# Mutating a minibinder against ribonuclease P protein

The target is the ribonuclease P protein component from a Xanthomonadales bacterium.

Target sequence: MPRDAGFPRIARITSAADYRQAFADGSRLSAARLSVRARLRVDSTDGARLGMAISKRNAKTAVLRNRIKRVLRDRFRHLRSQLPALDLVVQLRGPISMAQTPGLADEFTQLLARACRRLNLPYSEPALAATAADQSCKDAH

Starting binder: SELEKLKKIVKESKEILEKLKKNASSVKEKKKFAKKAIGYNDFVDEQLDKAEERGDKKMAEVLKKIIKFLKKILKELQPYYEEEILKVLQ

Predicted complex (target, then binder):
Amino acid sequence: MPRDAGFPRIARITSAADYRQAFADGSRLSAARLSVRARLRVDSTDGARLGMAISKRNAKTAVLRNRIKRVLRDRFRHLRSQLPALDLVVQLRGPISMAQTPGLADEFTQLLARACRRLNLPYSEPALAATAADQSCKDAH
Amino acid sequence: SELEKLKKIVKESKEILEKLKKNASSVKEKKKFAKKAIGYNDFVDEQLDKAEERGDKKMAEVLKKIIKFLKKILKELQPYYEEEILKVLQ
Repeated sequence: MPRDAGFPRIARITSAADYRQAFADGSRLSAARLSVRARLRVDSTDGARLGMAISKRNAKTAVLRNRIKRVLRDRFRHLRSQLPALDLVVQLRGPISMAQTPGLADEFTQLLARACRRLNLPYSEPALAATAADQSCKDAH
Repeated sequence: SELEKLKKIVKESKEILEKLKKNASSVKEKKKFAKKAIGYNDFVDEQLDKAEERGDKKMAEVLKKIIKFLKKILKELQPYYEEEILKVLQ
């Protein structure tokens, strides 16, 4: 039984079949240091799930890989309730240093927002939603 | 150039699909095709991101059509992704 340390099993992609579907059916989006594959699950109520593929090629030490995973997992945990039931596989686009790890959280957030837009799915950060709601006009008239 | 690479990807992807239709490819060949198709899709997805970011709607539509074609090949090759997925899962 997974005990919640901020990343419960229901929030993780755990099967090879689901990873395979993300590769075959998902949309890939990229930013400076991260890429994500996003696939909508239409038959699940479990919410969004995250798989992290942090390669040794791009993050050579276990300490660095664990730091990257922690940064991404923590941000995902805060965003998860606002996301559709997506399967998300996140990867590094190239080598990354320890000094670059603090910036990954914001990059990940922007990448998820872009993925939702590409898939025509709702997503907004609470702060962005509040700001954007002010732009509504009743009519062009 | 990026355009020449896209043209090559389309050409090679059509060749892969033709070989799959003939059902003459070995399991080893299909695993190689799967690795290629994933890489091709990744490159095209990256170009789509760039086109959308710069507002190039015409290029974005072309890239979406290429992705749709690649998805057909990726779906056909789904049973042969096992090695790539195991590397990701550790």

All structures and binding changes here are computed predictions, not laboratory measurements.

## Glu46 to Lys, Gln78 to Met

Q: In the starting binder, our first parent, Glu46 forms a salt bridge with target Arg93, while Gln78 hydrogen-bonds to target Arg20 and lies against Ala24. Do these mutations improve, impair or maintain binding?

A: They likely impair it, so the parent stays. The mutant finds no reliable pose. Lysine may repel Arg93, and methionine's side chain cannot replace glutamine's hydrogen bonding.

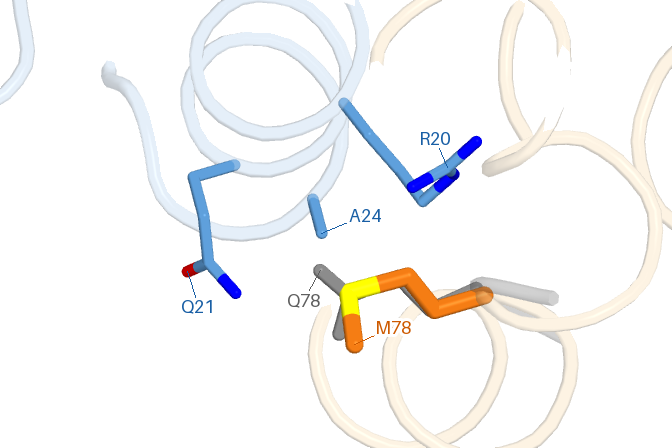
Gln78 to Met, overlaid on the parent's pose near target Arg20, Gln21 and Ala24, with the old side chain gray, the new one orange and target residues blue. These views use one predicted model apiece and draw its polar contacts as dashes; a bond that most other predictions lack is treated as absent in the text.

## Leu48 to Asn, Leu74 to Ala, Leu89 to Phe

Q: Leu48 rests on target Arg118, Leu74 grazes target Phe23 and Ala24, and Leu89 meets target Ala16 and Tyr19. Would these replacements tighten or loosen the grip?

A: Loosen it, the prediction says, and the mutant is dropped. Its placement is uncertain. Lost hydrophobic surface at 48 and 74, or crowding at 89, could be responsible.

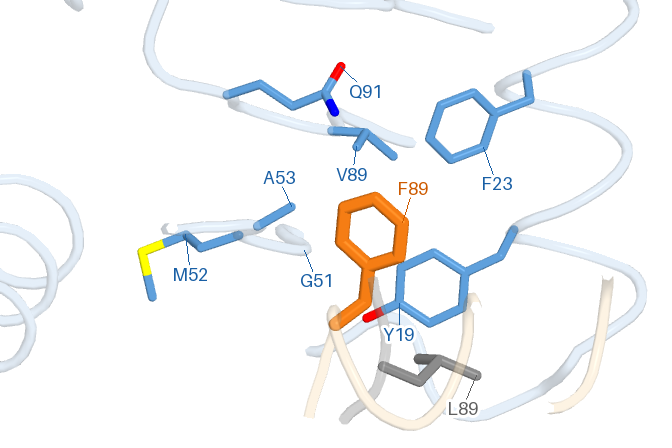
Leu89 to Phe, with target residues including Tyr19, Phe23 and Ala53.

## Glu46 to Arg, Glu82 to Ser

Q: Glu46 pairs with target Arg93, and Glu82 with target Arg20. Is there any binding benefit from these mutations?

A: None; they are a predicted liability, and the parent stays. No dependable pose emerges, plausibly because two acids that complemented target arginines are gone and one is now a like charge.

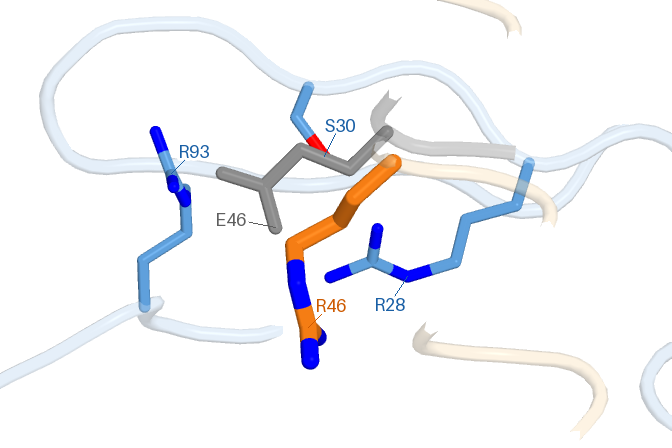
Glu46 to Arg, near target Arg28, Ser30 and Arg93.

## Asp42 to Glu, Ile85 to Tyr, Val88 to Ala

Q: Asp42 bridges target Arg28 and Arg37. Ile85 sits against target Ala16, Tyr19, Arg20 and Phe23, and Val88 against target Tyr19 and Ala53. Is this mutant's binding stronger or weaker?

A: Weaker, as modelled, so it is set aside. It has no convincing pose. Tyrosine may be too large for the space isoleucine fills, though the three effects cannot be separated.

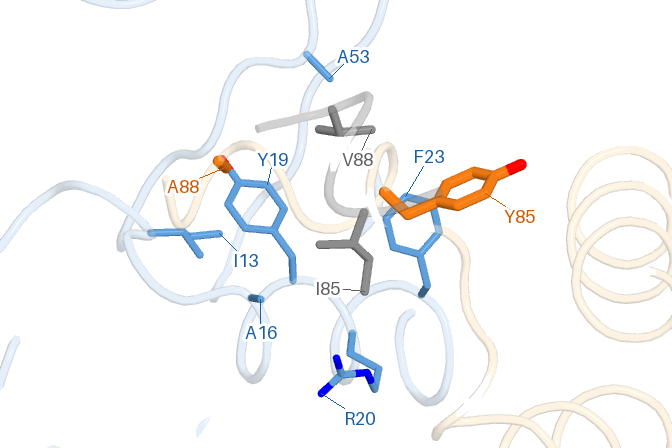
Ile85 to Tyr and Val88 to Ala, overlaid on the parent's pose near target Tyr19, Arg20, Phe23 and Ala53.

## Lys71 to Trp, Leu89 to Trp

Q: Lys71 only brushes target Ala24, Asp25 and Gly26, while Leu89 contacts target Ala16 and Tyr19. Do two tryptophans leave binding better or worse than the parent's?

A: Worse, by prediction, and neither is kept. The model cannot place the mutant with confidence. The large, rigid rings may not fit where more flexible side chains did.

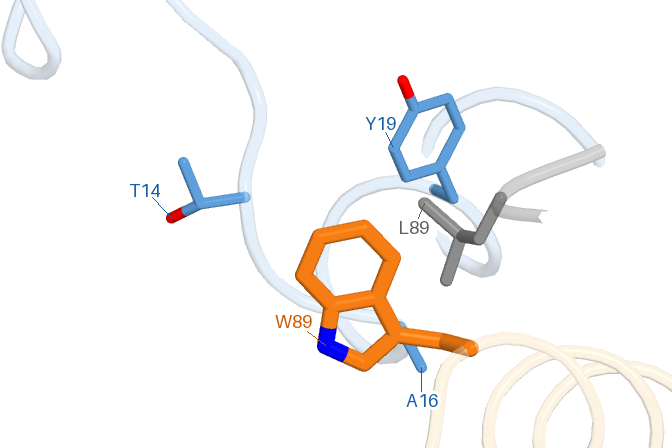
Leu89 to Trp, overlaid on the parent's pose beside target Thr14, Ala16 and Tyr19.

## Ser25 to Ala, Val88 to Ala

Q: The binder's Ser25 lies in a loop with no lasting target contact, and Val88 touches target Tyr19 and Ala53. How would two alanines change the interaction?

A: They are predicted to strengthen it greatly, and this mutant becomes the parent. Ala25 still makes no steady contact, but Ala88 meets target Ala53 and Ser55 in a shifted pose. Binder Asp42 trades its salt bridge with target Arg37 for one with Arg93, and binder Asp45 gains a hydrogen bond to the backbone of target Ser30.

A smaller residue at 88 may let the helix settle differently. Ala88 also appeared in an earlier, weaker mutant, so its partners seem to matter.

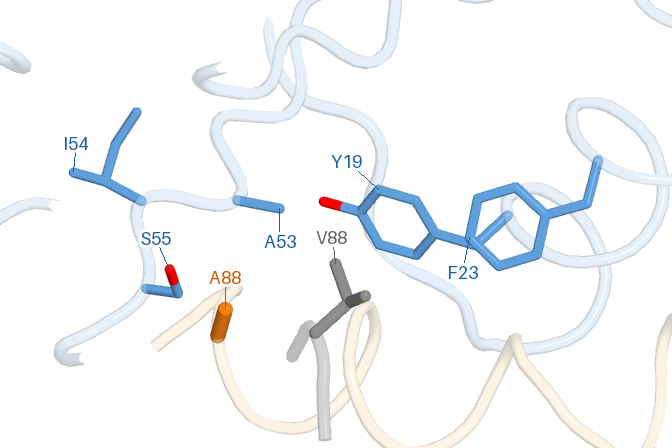
Val88 to Ala, near target Tyr19, Phe23, Ala53 and Ser55.

## Lys71 to Arg, Leu74 to Arg

Q: In the new parent, Lys71 hydrogen-bonds to the backbone of target Asp25, and Leu74 lightly touches target Arg37. Do two arginines improve, impair or maintain binding?

A: They likely impair it severely, so the parent stands. No trustworthy pose is found. Arg74 is the more natural suspect, since it puts positive charge near Arg37, whereas position 71 keeps its charge.

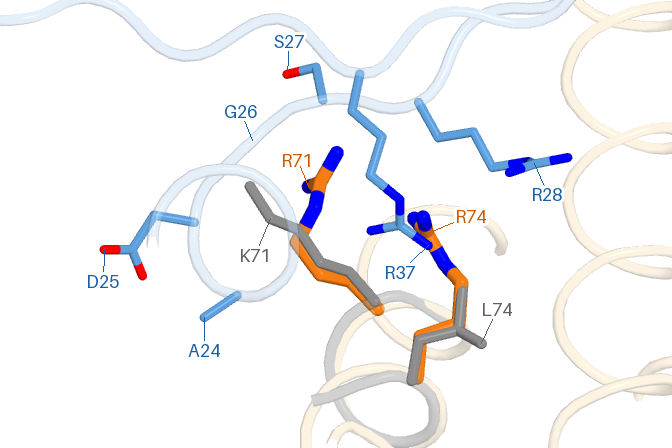
Lys71 to Arg and Leu74 to Arg, overlaid on the parent's pose near target Ala24, Asp25, Arg28 and Arg37.

## Glu82 to Lys, Leu86 to Gln

Q: Glu82 forms a salt bridge with target Arg20 and leans on target Phe23, while Leu86 covers target Tyr19 and Phe23. Would these mutations tighten or loosen the grip?

A: Loosen it sharply, in the model, and both are discarded. Neither new residue holds a steady contact, and the pose shifts, returning binder Asp42 to target Arg37. Charge reversal beside Arg20 and a polar group facing two aromatic rings probably both hurt.

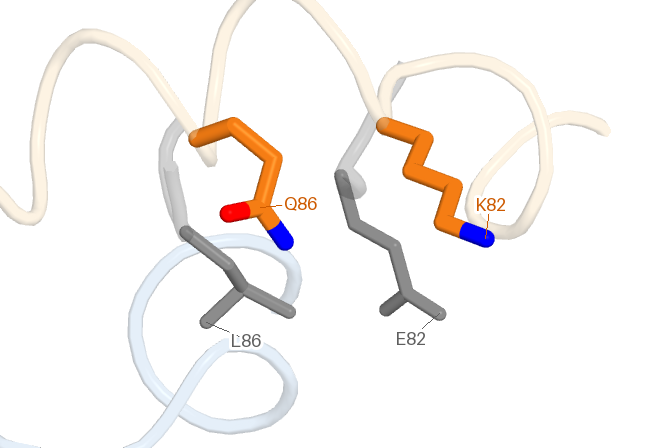
Glu82 to Lys and Leu86 to Gln, with the parent overlaid on the mutant's pose and no target residue near enough to draw.

## Leu48 to Ala, Tyr81 to Trp

Q: Leu48 lies along target Arg118, and Tyr81 against target Arg37. Does this pair bring any binding benefit?

A: No, it is a large predicted liability, and the parent is unchanged. The mutant has no settled pose. Alanine may be too short to reach Arg118, and tryptophan too bulky at 81.

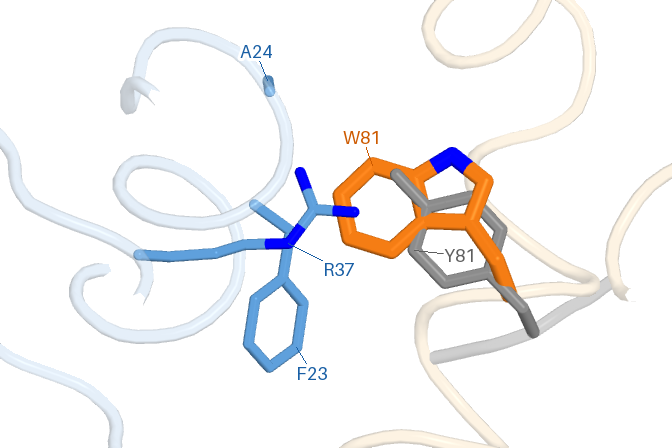
Tyr81 to Trp, overlaid on the parent's pose near target Phe23, Ala24 and Arg37.

## Asp45 to Tyr, Phe69 to Leu, Tyr81 to Met

Q: Asp45 bridges target Arg114 and Arg118, touches Leu29 and hydrogen-bonds to the Ser30 backbone. Binder Phe69 has no regular target contact, and Tyr81 rests on target Arg37. Is this mutant's binding stronger or weaker?

A: Much stronger, by prediction, and all three mutations enter the parent. The pose moves: Tyr45 lies on target Ser27 and Arg28, Met81 meets target Ala24, and Leu69 stays off the interface. Binder Asp42 switches from target Arg93 back to Arg37, and Glu46 gains a salt bridge with target Arg28.

A ring against the target's strand and a flexible side chain at 81 may fit well enough to outweigh Asp45's lost salt bridges, but no mutation is tested alone.

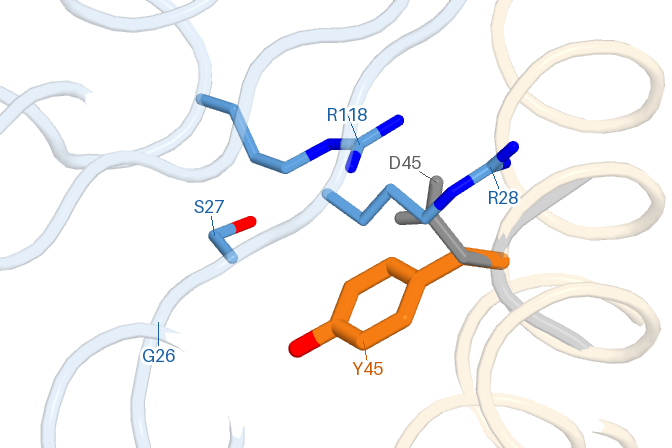
Asp45 to Tyr, with the parent overlaid on the mutant's pose near target Ser27, Arg28 and Arg118.

## Glu46 to Gln, Glu82 to Lys

Q: Glu46 now pairs with target Arg28 and Arg93, and Glu82 with target Arg20. Do these mutations leave binding better or worse?

A: Worse, as computed, so the parent stays. Gln46 merely skims Arg28 and Lys82 has no steady contact, although binder Met81 and Ala88 pick up target Phe23. Lysine at 82 is a plausible cause, since both mutants carrying it lose the Arg20 salt bridge.

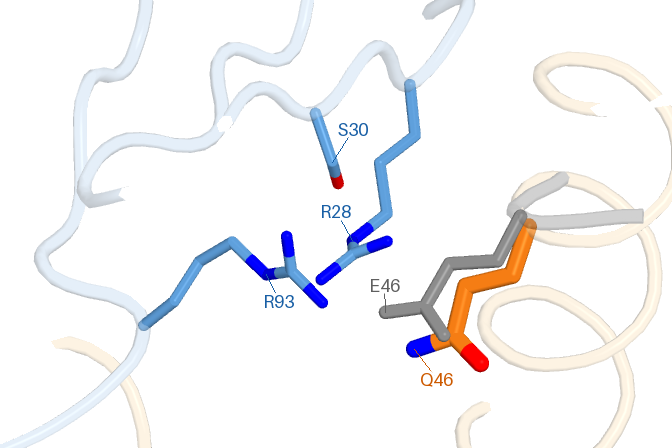
Glu46 to Gln, near target Arg28, Ser30 and Arg93.

## Glu46 to Phe, Lys75 to Glu, Ala88 to Leu

Q: Glu46 bridges target Arg28 and Arg93, Lys75 bridges target Asp25, and Ala88 just reaches target Phe23, Ala53 and Gln91. How would these mutations change the interaction?

A: They are expected to weaken it greatly, and none is kept. Phe46 makes no lasting contact, while Leu88 and Met81 rest on target Phe23. Glu75 hydrogen-bonds to target Gln21 but sits close to Asp25, so repulsion probably replaces attraction there.

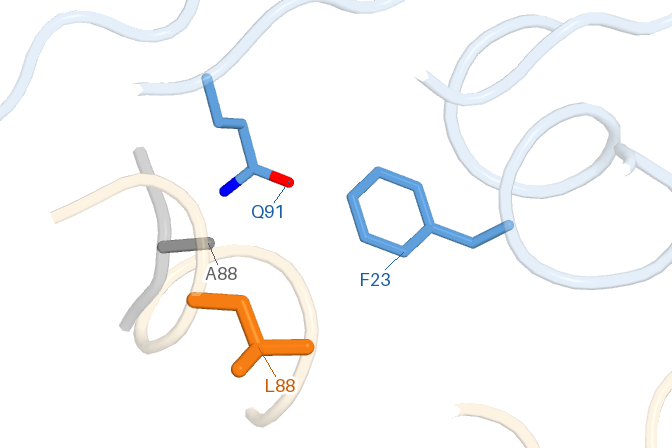
Ala88 to Leu, with the parent overlaid on the mutant's pose beside target Phe23 and Gln91.

## Glu46 to Ile, Lys71 to Arg, Glu82 to Asp

Q: All three parent residues form salt bridges: Glu46 with target Arg28 and Arg93, Lys71 with target Asp25, and Glu82 with target Arg20. Does this mutant improve, impair or maintain binding?

A: It likely maintains it, and the parent is retained. Ile46 hardly touches the target, but Arg71 and Asp82 preserve their salt bridges, and Arg71 also hydrogen-bonds to the Asp25 backbone. Binder Met81 and Ala88 gain target Phe23. Glu46's salt bridges therefore seem dispensable, at least in this combination.

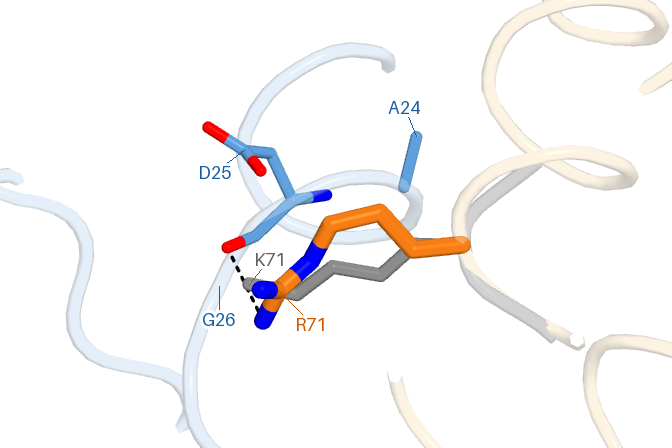
Lys71 to Arg, beside target Ala24, Asp25 and Gly26.

## Asp42 to Trp, Gln78 to Ser

Q: Asp42 pairs with target Arg28 and Arg37, and Gln78 spans target Arg20, Gln21 and Ala24. Would these mutations tighten or loosen the grip?

A: Loosen it considerably, the model suggests, so the mutant is dropped. No reliable pose remains. Tryptophan brings bulk and no charge to an arginine cluster, and serine probably lacks glutamine's reach.

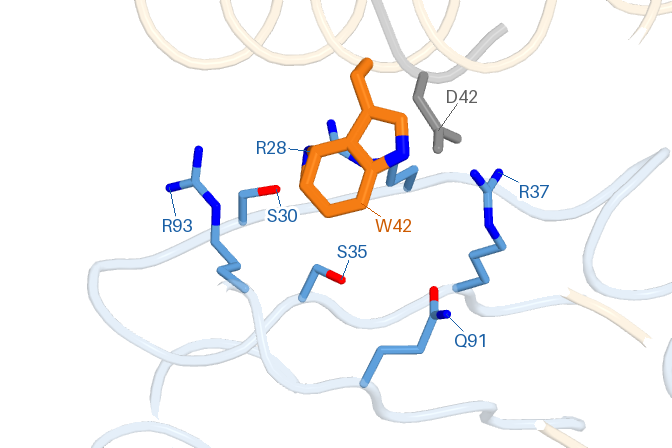
Asp42 to Trp, with target residues including Arg28, Arg37 and Arg93.

## Leu74 to Glu, Lys75 to Gln, Leu89 to Phe

Q: Leu74 contacts target Ala24, Lys75 pairs with target Asp25, and Leu89 rests on target Tyr19. Is there any binding benefit here?

A: None; the predicted cost is large, and the parent stays. The mutant cannot be placed reliably. It removes a positive charge beside Asp25, adds an acid nearby and again tries a ring at 89, any of which could hurt.

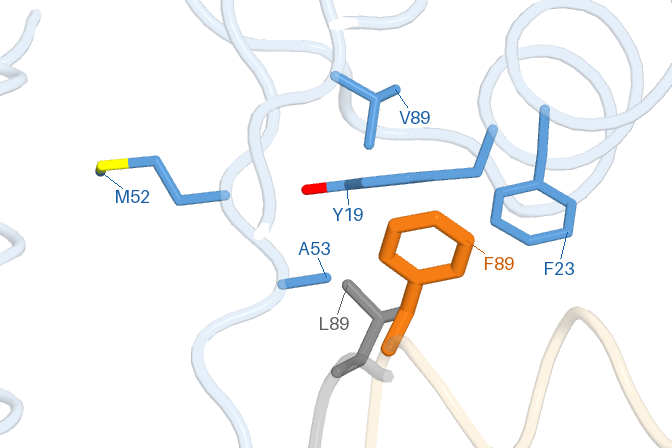
Leu89 to Phe, near target Tyr19, Phe23, Met52 and Ala53.

## Tyr45 to His, Lys75 to Phe

Q: Tyr45 lies on target Ser27 and Arg28, and Lys75 forms a salt bridge with target Asp25. Is this mutant's binding stronger or weaker?

A: Far weaker, as modelled, and it is not kept. His45 touches the same two residues, Phe75 lies against target Ala24 and Asp25, and Met81 gains target Phe23. Losing the positive charge at 75 is a likely cause, as with Glu and Gln there, though the smaller ring at 45 may contribute.

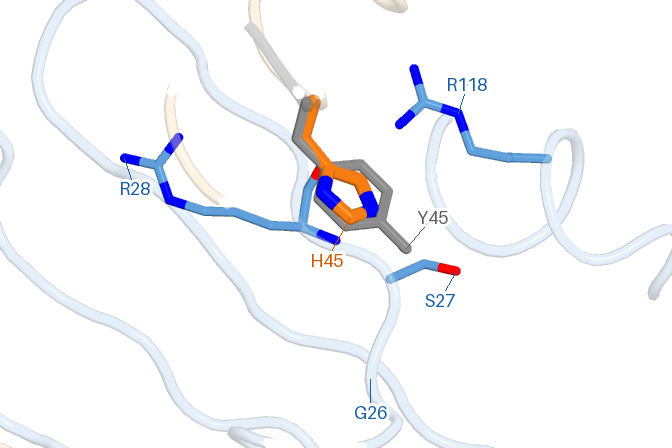
Tyr45 to His, near target Ser27, Arg28 and Arg118.

## Lys64 to His, Glu82 to Asp

Q: Lys64 has no consistent target contact, and Glu82 pairs with target Arg20. Do these mutations leave binding better or worse than the parent's?

A: Better, by prediction, and both are carried forward. His64 stays off the interface and Asp82 keeps the salt bridge. Binder Met81 and Ala88 gain target Phe23, and binder Gln90 forms a backbone-to-backbone hydrogen bond with target Lys56.

The shorter acid may draw the terminal helix closer. However, Asp82 and the Phe23 contacts also appeared in a mutant that only matched the parent, so the contacts do not fully explain the gain.

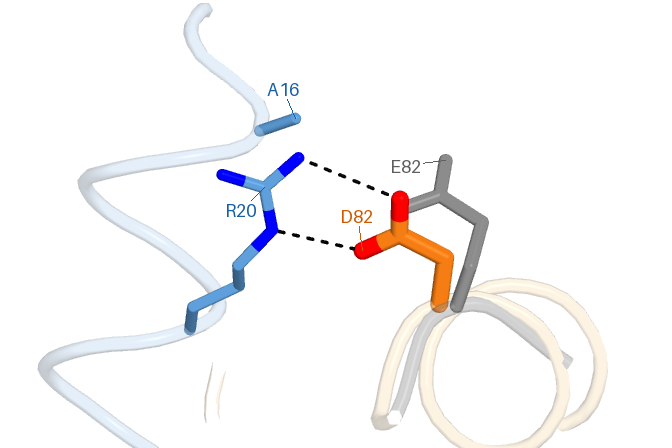
Glu82 to Asp, near target Ala16 and Arg20.

## What this target wants from a binder

That last mutant is the best design overall, with a confidently modelled interface and much stronger predicted binding than the start. It carries Ala25, Tyr45, His64, Leu69, Met81, Asp82 and Ala88.

Final binder: SELEKLKKIVKESKEILEKLKKNAASVKEKKKFAKKAIGYNDFVYEQLDKAEERGDKKMAEVLHKIIKLLKKILKELQPYMDEEILKALQ

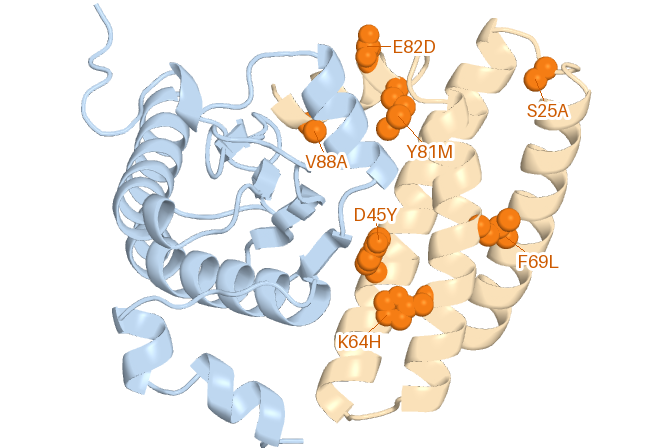
The whole final complex, with the target pale blue, the binder pale orange and side chains that differ from the start as orange spheres.

Because mutations always came in groups, preferences at single positions are inferences. The predictions favor acids facing the target's arginines: binder Asp42 at Arg28 and Arg37, Asp49 and Glu52 at Arg118, and a short acid at 82 beside Arg20. Asp49, which also reaches target Arg114, and Glu52 were never varied. Glu46 pairs with target Arg28 and Arg93 but appears less essential. Target Asp25 calls for the opposite charge, supplied by binder Lys75 and by Lys or Arg at 71.

Elsewhere, the predictions favor close packing. Binder Tyr45 covers target Ser27 and Arg28, Leu48 lies along target Arg118, and Leu74 and Gln78 meet target Ala24. Binder Met81, Ile85, Ala88 and Leu89 fit the patch formed by target Tyr19, Phe23 and Ala24 with nonpolar side chains of modest size.

The predictions argue against positive charge at binder positions 46, 74 and 82, losing the positive charge at 75, shrinking Leu48, and placing tryptophan at 42 or 81 or aromatic rings at 85 or 89.